# Nanobody edits against V-set and transmembrane domain-containing protein 1

The starting nanobody covered a surface of strands and loops on V-set and transmembrane domain-containing protein 1 from Caniformia, where aliphatic and aromatic side chains lay among polar ones. All structures and effects described here were computed, and none was measured.

Target sequence: MLTEFLSLLCLGLSLGFEDEKKNETLPKPSFSALSSLVVGYRGNVTLRCQSHFQNVTFMLGKLQDSRYRQEQRSTGHKAEFLLTHLEPKDAGMYFCAYKTMVSQEWSGESEYLQLKVRDVHDGHGAMEGKN

Starting nanobody: QVQLQESGGGLVQAGGSLRLSCTYSGQTGNIVRVGWFRQAPGKERETVATISRFLGTAQYADAVKGRFTISRDNAKDTVYLEMNSLKPEDTAVYYCASLGLLSASTSEINWGQGTQVTVSS

The predicted pose of the binder on its target:
């Protein structure tokens, strides 16, 4: 019948002792902007986080603001974070990570992306054609 | 600037345990990762364990997996290294270091002064 099931139990390929030696950190996601990381006053940017696994929870974090967090559950390999009405205070270094449904631990952090947002006073480059 | 201060080193018998602490201060907002490194006499400095500041994800050198545990307490700006089942080969000066990002392409590393760990047989 299911002698294979009993064989697995007997082998107890207690794969745990080999697993104890492997890297316990999930691979970091890839992280990119779908548009320029230099945006005008009250502009928008979409940041994309991609993982090796499907059905994960993605997070977006910000350096120097440990309470900043956005989360998105995804059935696929990616999440896209739309940041809108950006002001100079929203500038900074952003990163993402993911957590699988199986693990309670976050992956490694992505590469950091530096978002720059022009002041209304200095932001003429993005707004000059639209006055 | 970031300043790091280690403590908790000492002399211990093989099989024993120690806990190292590293407190960091100053301009800590750019720190993304903190870690423990060690240098034995006549050897190059090597990574022991690192932990990410925000998510607490840890990485370990193969030689210490299962014996050492890195953790952090962000409320105290402190990182710990719990060292168990110590071996004479673990004898070294242990350094705490922080990795900070100044920009997308520029980083800095700040080092503590080190704490001696000596494991006698």
């Amino acid at each position: 019948m299911l002698t294979e099931f009993l064989s697995l139990l007997c082998l107890g390929l207690s794969l745990g002792f080999e697993d104890e030696k492997k890297n316990e950190t999930l691979p970091k996601p890839s992280f990119s902007a779908l548009s320029s990381l230099v945006v005008g006053y009250r502009g928008n940017v979409t940041l994309r986080c991609q993982s090796h696994f499907q059905n994960v929870t993605f997070m977006l974090g910000k350096l120097q603001d440990s309470r900043y967090r956005q989360e998105q559950r995804s059935t696929g390999h990616k999440a896209e974070f739309l940041l809108t009405h950006l002001e100079p205070k929203d500038a900074g270094m952003y990163f993402c990570a993911y957590k699988t449904m199986v693990s309670q631990e976050w992956s490694g952090e992505s590469e950091y992306l530096q978002l720059k947002v022009r002041d209304v006073h200095d932001g003429h480059g993005a707004m000059e054609g639209k006055n | 600037q970031v300043q790091l201060q280690e403590s908790g080193g000492g002399l211990v018998q093989a099989g024993g345990s120690l806990r190292l602490s590293c407190t960091y201060s100053g301009q800590t907002g750019n720190i993304v990762r903190v870690g423990w490194f060690r240098q034995a006499p006549g050897k190059e400095r090597e990574t022991v364990a690192t932990i990410s500041r925000f998510l607490g994800t840890a990485q370990y050198a193969d030689a210490v997996k299962g014996r050492f545990t890195i953790s952090r307490d962000n409320a105290k700006d402190t990182v710990y290294l719990e060292m168990n089942s110590l071996k004479p080969e673990d004898t070294a000066v242990y350094y705490c270091a922080s990795l900070g990002l100044l920009s997308a392409s520029t980083s800095e590393i700040n080092w503590g002064q080190g704490t001696q760990v000596t494991v006698s047989s």

Residues are numbered sequentially along each chain, with no antibody numbering scheme. At the outset, the binder's CDR2 lay over the target's Met59, Leu63, Ser66, Phe95, Trp106 and Glu109. CDR1 reached Leu63, Gln64 and Tyr112, while CDR3 met Tyr112 and Gln114. Each mutant was built on the best design so far, called the reference, and compared with it.

## Phe54 to Ile

Predicted affinity for the target improved greatly after Phe54 to Ile. This CDR2 position rested against the target's Leu63, Ser66 and Phe95 with either side chain. The gains came nearby: the binder's Arg53 and Thr57 formed hydrogen bonds to the backbone of the target's Leu63 and Trp106, respectively, and the binder's Leu101 reached Leu63. A smaller side chain that was still hydrophobic may have let the loop settle closer. This mutant became the reference.

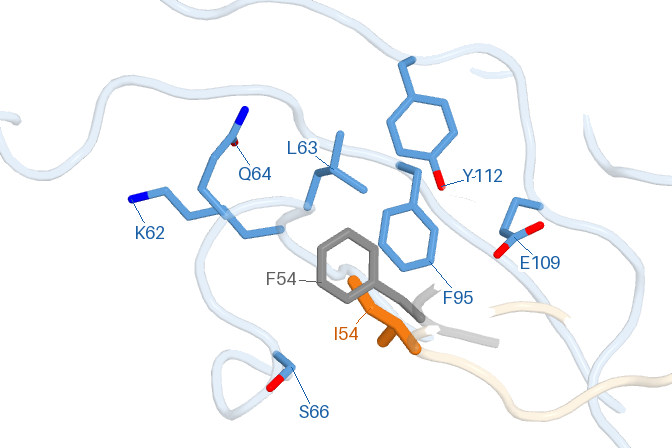
Phe54 to Ile beside the target's Leu63, Ser66 and Phe95, with the old side chain in gray, the new one in orange and target residues in blue. The close-ups each come from a single predicted structure, whose polar contacts are dashed; the text follows the consensus of the predictions, so the two can differ.

## Ile31 to Pro

Benchmarked against the reference, the Ile31 to Pro mutant ranked far lower for predicted binding. Ile31, in CDR1, had only grazed the target's Leu63, yet the mutant could not be placed on the target with confidence. So faint a contact hardly explained the loss. Proline restricts the backbone and lacks an amide hydrogen, so it may have distorted the loop between the binder's Asn30 and Val32, both of which touched the target. The edit was dropped.

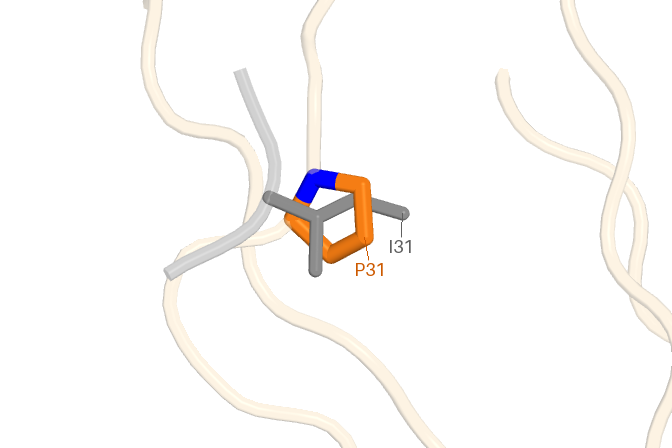
Ile31 to Pro, laid onto the earlier design's pose, with no target residue near enough to draw.

## Gln59 to Asp and Leu99 to Lys

Gln59 to Asp and Leu99 to Lys, made together, left predicted binding about the same. In CDR2, Gln59 had brushed the target's Phe17 and Glu18, whereas Asp59 sat near the like charge of Glu20. In CDR3, Lys99 leaned on the target's Phe17 as leucine had, presumably through the hydrocarbon part of its side chain. The pose shifted, and the binder's Thr57 met the target's Glu105. The edits could have been individually neutral or could have offset each other. Neither was kept.

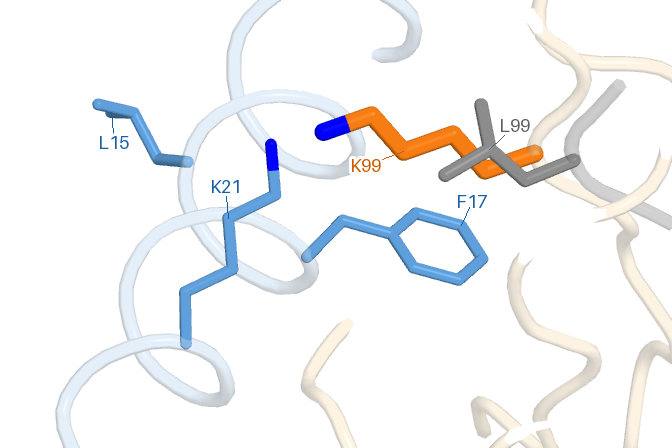
Leu99 to Lys near the target's Leu15, Phe17 and Lys21.

## Leu55 to Trp

Modelled affinity fell sharply after Leu55 to Trp. The CDR2 leucine had nestled among the target's Met59, Phe95, Trp106 and Glu109, a largely hydrophobic site. With tryptophan, no reliable pose emerged. The indole ring was probably too bulky for the space, suggesting that shape mattered here as well as hydrophobicity. Leu55 stayed.

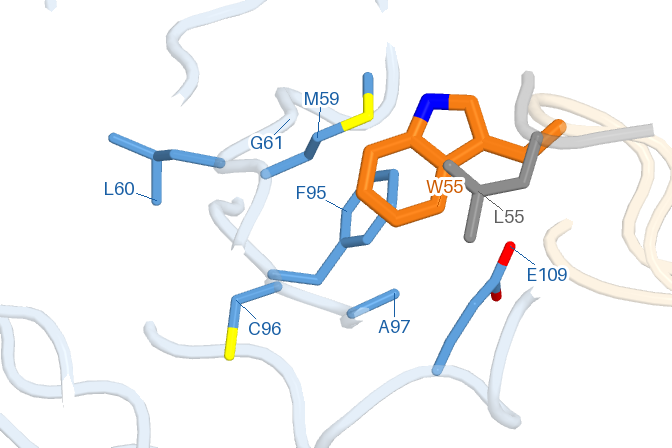
Leu55 to Trp among the target's Met59, Phe95, Ala97 and Glu109.

## Leu101 to Phe

Set against the reference, the Leu101 to Phe mutant ranked about equally for predicted binding. Leu101, in CDR3, had contacted the target's Leu63 and Tyr112, and the ring kept these while adding Leu8 and Met93. In a shifted pose, the binder's Arg33 and Gln59 hydrogen-bonded to the backbone of the target's Phe17 and Asp19, respectively, and the binder's Leu99 reached Leu8. However, the binder's Ile54 lost touch with Leu63. The site apparently had room for a ring, but the added contacts brought no clear advantage, and the reference was unchanged.

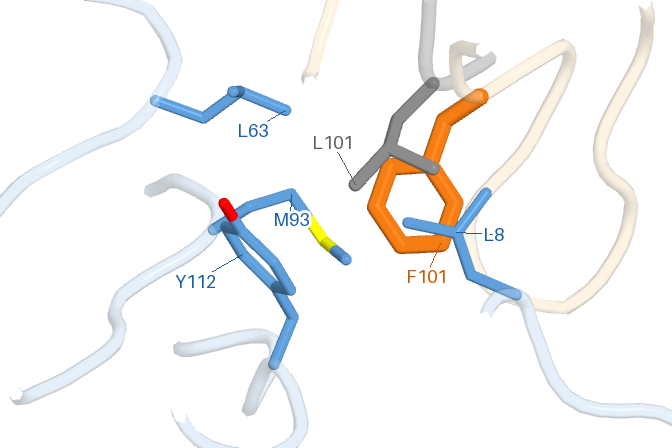
Leu101 to Phe with the target's Leu8, Leu63, Met93 and Tyr112.

## Ile54 to Ser

Ile54 to Ser hurt predicted binding. Isoleucine had spanned the target's Leu63, Ser66 and Phe95, but serine reached only Phe95. The pose moved and the hydrogen bond from the binder's Thr57 to the target's Trp106 backbone disappeared. New contacts from the binder's Arg33 to the target's Phe17 backbone, and from Gln59 to the target's Asp19, did not compensate. Serine was probably too small and polar to fill a site where phenylalanine had seemed too large. Ile54 was retained.

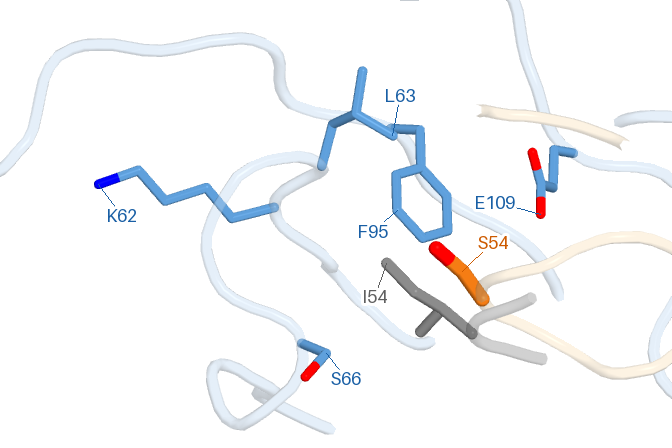
Ile54 to Ser near the target's Leu63, Ser66 and Phe95.

## Gly35 to Asn

Computed affinity was reduced after Gly35 to Asn. This CDR1 glycine had made only faint contact with the target's Phe17. Asparagine pressed against that ring, while the binder's Thr50 lost its contact with it. The polar side chain may have taken up room that the ring needed to sit against the nanobody. The edit was discarded.

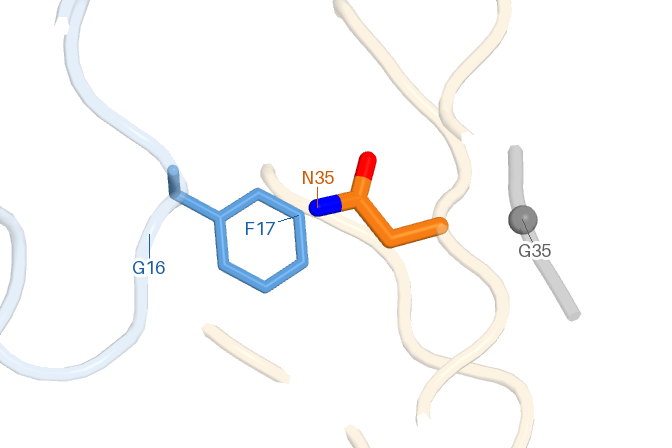
Gly35 to Asn beside the target's Gly16 and Phe17.

## Leu99 to Phe and Ile109 to Leu

Compared with the reference, the mutant carrying Leu99 to Phe and Ile109 to Leu ranked lower for predicted binding. Both original CDR3 residues had lain against the target's Phe17, and neither replacement held a stable contact with the target. The pose changed, and the binder's Phe37 and Thr50 also lost Phe17. Since both edits preserved hydrophobicity, the shape of the cradle around that ring was the likely problem, though neither edit could be blamed alone. Both were dropped.

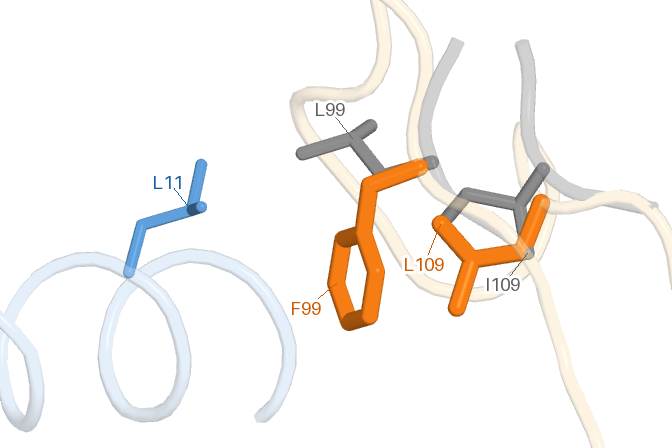
Leu99 to Phe and Ile109 to Leu with the target's Leu11, the old binder laid onto the new pose.

## Leu55 to Lys

Leu55 to Lys did severe harm to predicted binding. The leucine's fit against the target's Met59, Phe95, Trp106 and Glu109 gave way to a complex with no dependable pose. Although Glu109 offered an opposite charge, burying lysine among the hydrophobic residues probably cost more than any pairing could return. The reference kept its leucine.

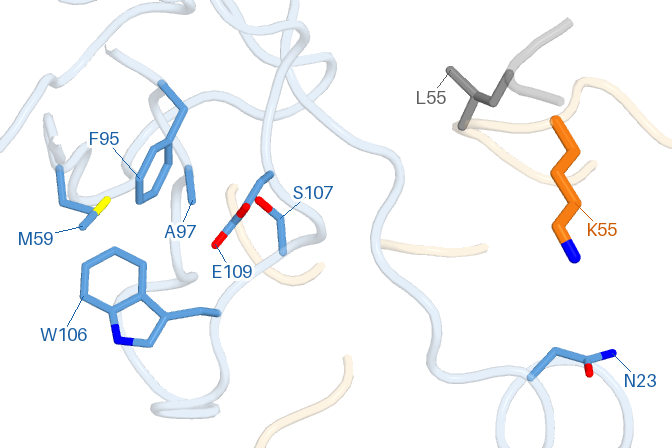
Leu55 to Lys near the target's Met59, Phe95, Trp106 and Glu109.

## Thr50 to Val, Ile54 to Lys and Leu55 to Pro

Expected affinity dropped steeply after Thr50 to Val, Ile54 to Lys and Leu55 to Pro. In the reference, these CDR2 residues had engaged the target's Phe17, the patch around Leu63, and the site between Met59 and Trp106, respectively. The mutant's placement was too uncertain to assign contacts. Putting a charge and a backbone constraint at the hydrophobic tip of the loop was a plausible cause, but the individual effects were not separable. None of the edits was carried forward.

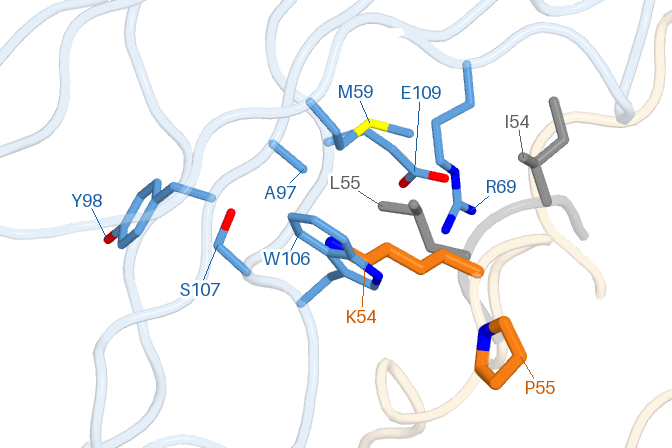
Ile54 to Lys and Leu55 to Pro, laid onto the earlier design's pose, near the target's Met59, Arg69, Trp106 and Glu109.

## Asn30 to Arg and Leu55 to Arg

Next to the reference, the mutant with Asn30 to Arg and Leu55 to Arg ranked far lower for predicted binding. Asn30, in CDR1, had hydrogen-bonded to the target's Gln64, and Leu55 had filled the site beside the target's Phe95. No trustworthy pose was found with the arginines. Given the lysine result, a long, charged side chain at position 55 could have been enough, so little was learned about position 30. The reference stood.

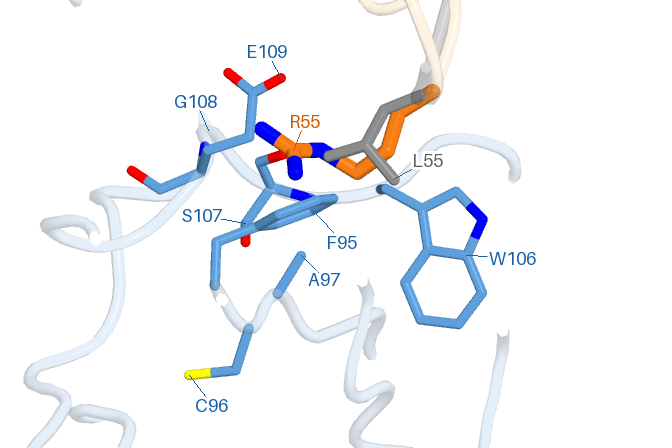
Leu55 to Arg, laid onto the earlier design's pose, near the target's Phe95, Trp106 and Glu109.

## Ile109 to Pro

Ile109 to Pro weakened predicted binding. The CDR3 isoleucine had touched the target's Phe17, whereas proline found no lasting partner. As the pose shifted, the binder's Phe37, Thr50 and Leu99 all lost Phe17 too. This resembled the mutant containing Leu109 and suggested that isoleucine's particular shape helped hold the ring in place. Ile109 remained.

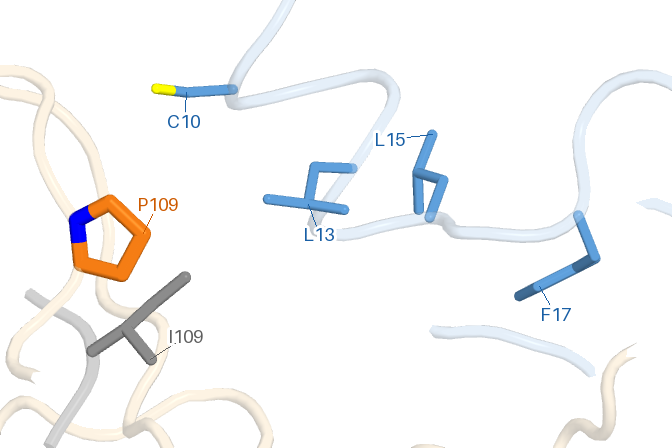
Ile109 to Pro with the target's Cys10, Leu13, Leu15 and Phe17.

## Val32 to Thr and Ile54 to Leu

Predicted affinity was essentially unchanged after Val32 to Thr and Ile54 to Leu. In CDR1, Thr32 kept valine's contacts with the target's Leu63 and Tyr112. In CDR2, Leu54 kept isoleucine's contacts with the target's Leu63, Ser66 and Phe95. Each replacement was close in size to the original, which probably explained the tolerance. The pair was not adopted.

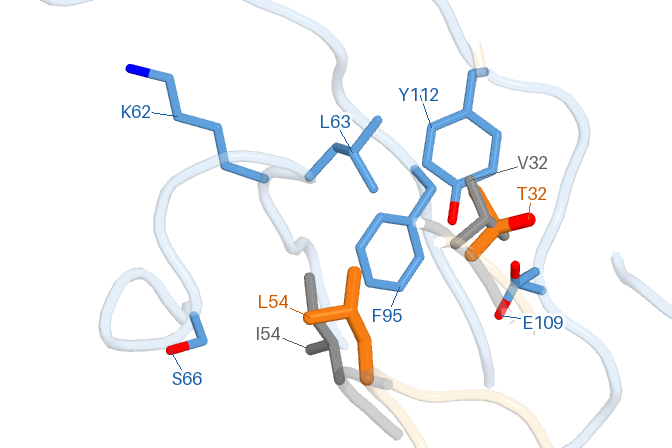
Val32 to Thr and Ile54 to Leu with the target's Leu63, Ser66, Phe95 and Tyr112.

## Arg33 to Lys and Leu99 to Lys

Benchmarked against the reference, the mutant with Arg33 to Lys and Leu99 to Lys ranked higher for predicted binding. Arg33, in CDR1, had rested on the target's Phe17 and formed a salt bridge with Glu109. Lys33 stayed on Phe17 but paired with Glu20 instead, while Lys99 preserved the CDR3 contact with Phe17. The pose shifted, bringing the binder's Phe37 against the target's Gly16 and breaking the hydrogen bond from the binder's Ser52 to Glu109.

Lysine's hydrocarbon stem and charged tip plausibly suited an aromatic ring with acidic neighbors. Lys99 had earlier given no gain alongside Asp59, but neither lysine was tried alone, so the credit belonged to the pair. This mutant became the reference.

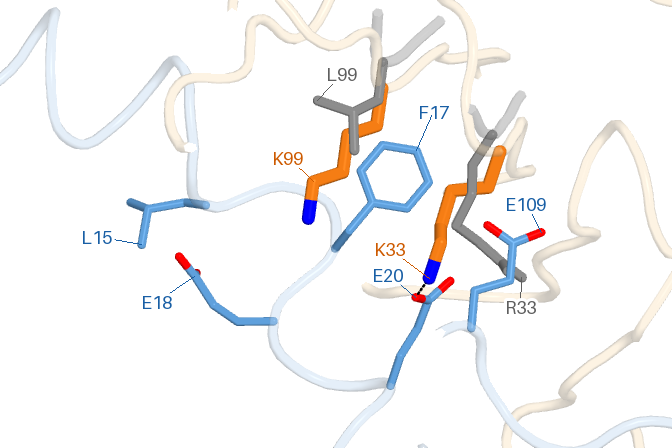
Arg33 to Lys and Leu99 to Lys near the target's Phe17, Glu18, Glu20 and Glu109.

## Thr57 to Ile, Ala104 to Pro and Glu108 to Arg

Together, Thr57 to Ile, Ala104 to Pro and Glu108 to Arg helped predicted binding. In CDR2, Ile57 traded threonine's hydrogen bond to the target's Trp106 backbone for packing against that residue. In CDR3, Pro104 sat firmly on the target's Met93, Tyr112 and Gln114, which alanine had only skimmed. Position 108, also in CDR3, had no consistent target contact before or after. The binder's Leu101 gained the target's Met93, while Ile54 lost Leu63. Fuller nonpolar packing was a plausible reason for the gain, although no edit was isolated. All three were kept.

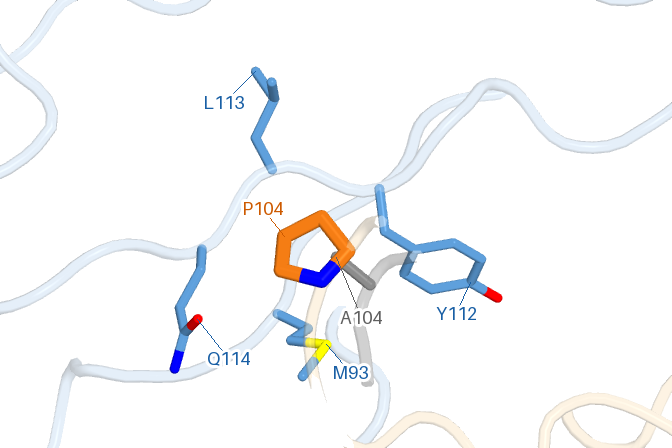
Ala104 to Pro against the target's Met93, Tyr112, Leu113 and Gln114.

## The resulting nanobody

The best design overall combined Arg33 to Lys, Phe54 to Ile, Thr57 to Ile, Leu99 to Lys, Ala104 to Pro and Glu108 to Arg. Its predicted binding was far better than that of the starting nanobody, and its interface was modelled with confidence.

Final nanobody: QVQLQESGGGLVQAGGSLRLSCTYSGQTGNIVKVGWFRQAPGKERETVATISRILGIAQYADAVKGRFTISRDNAKDTVYLEMNSLKPEDTAVYYCASKGLLSPSTSRINWGQGTQVTVSS

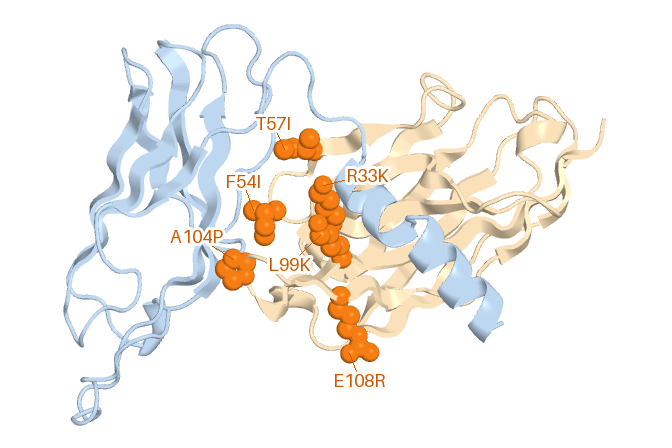
The whole final complex, with the target in pale blue, the binder in pale orange and side chains that differ from the start as orange spheres.

## What the target wanted from a binder

The predictions favored a compact, hydrophobic CDR2 tip over the target's Met59, Phe95 and Trp106. Binder position 55 did best with leucine, as every mutant that replaced it lost its confident pose. Position 54 suited a medium aliphatic side chain, with isoleucine preferred over phenylalanine or serine and leucine tolerated in a paired edit.

They also favored a close-fitting cradle for the target's helical Phe17, built from the binder's Lys33, Phe37, Thr50, Ala97, Lys99 and Ile109, with glycine left at position 35. The acidic Glu20 beside that ring paired with the binder's Lys33. Over the target's Leu63, Met93 and Tyr112, the favored design placed the nonpolar Val32, Leu101 and Pro104, with hydrogen bonds from Asn30 to the target's Gln64 and from Arg53 to the Leu63 backbone.

The predictions argued against bulk or positive charge at binder position 55, a small polar residue at 54, asparagine at 35, and proline at 31 or 109. Added contacts alone did not ensure a gain, and mutants that loosened the hold on the target's Phe17 ranked lower.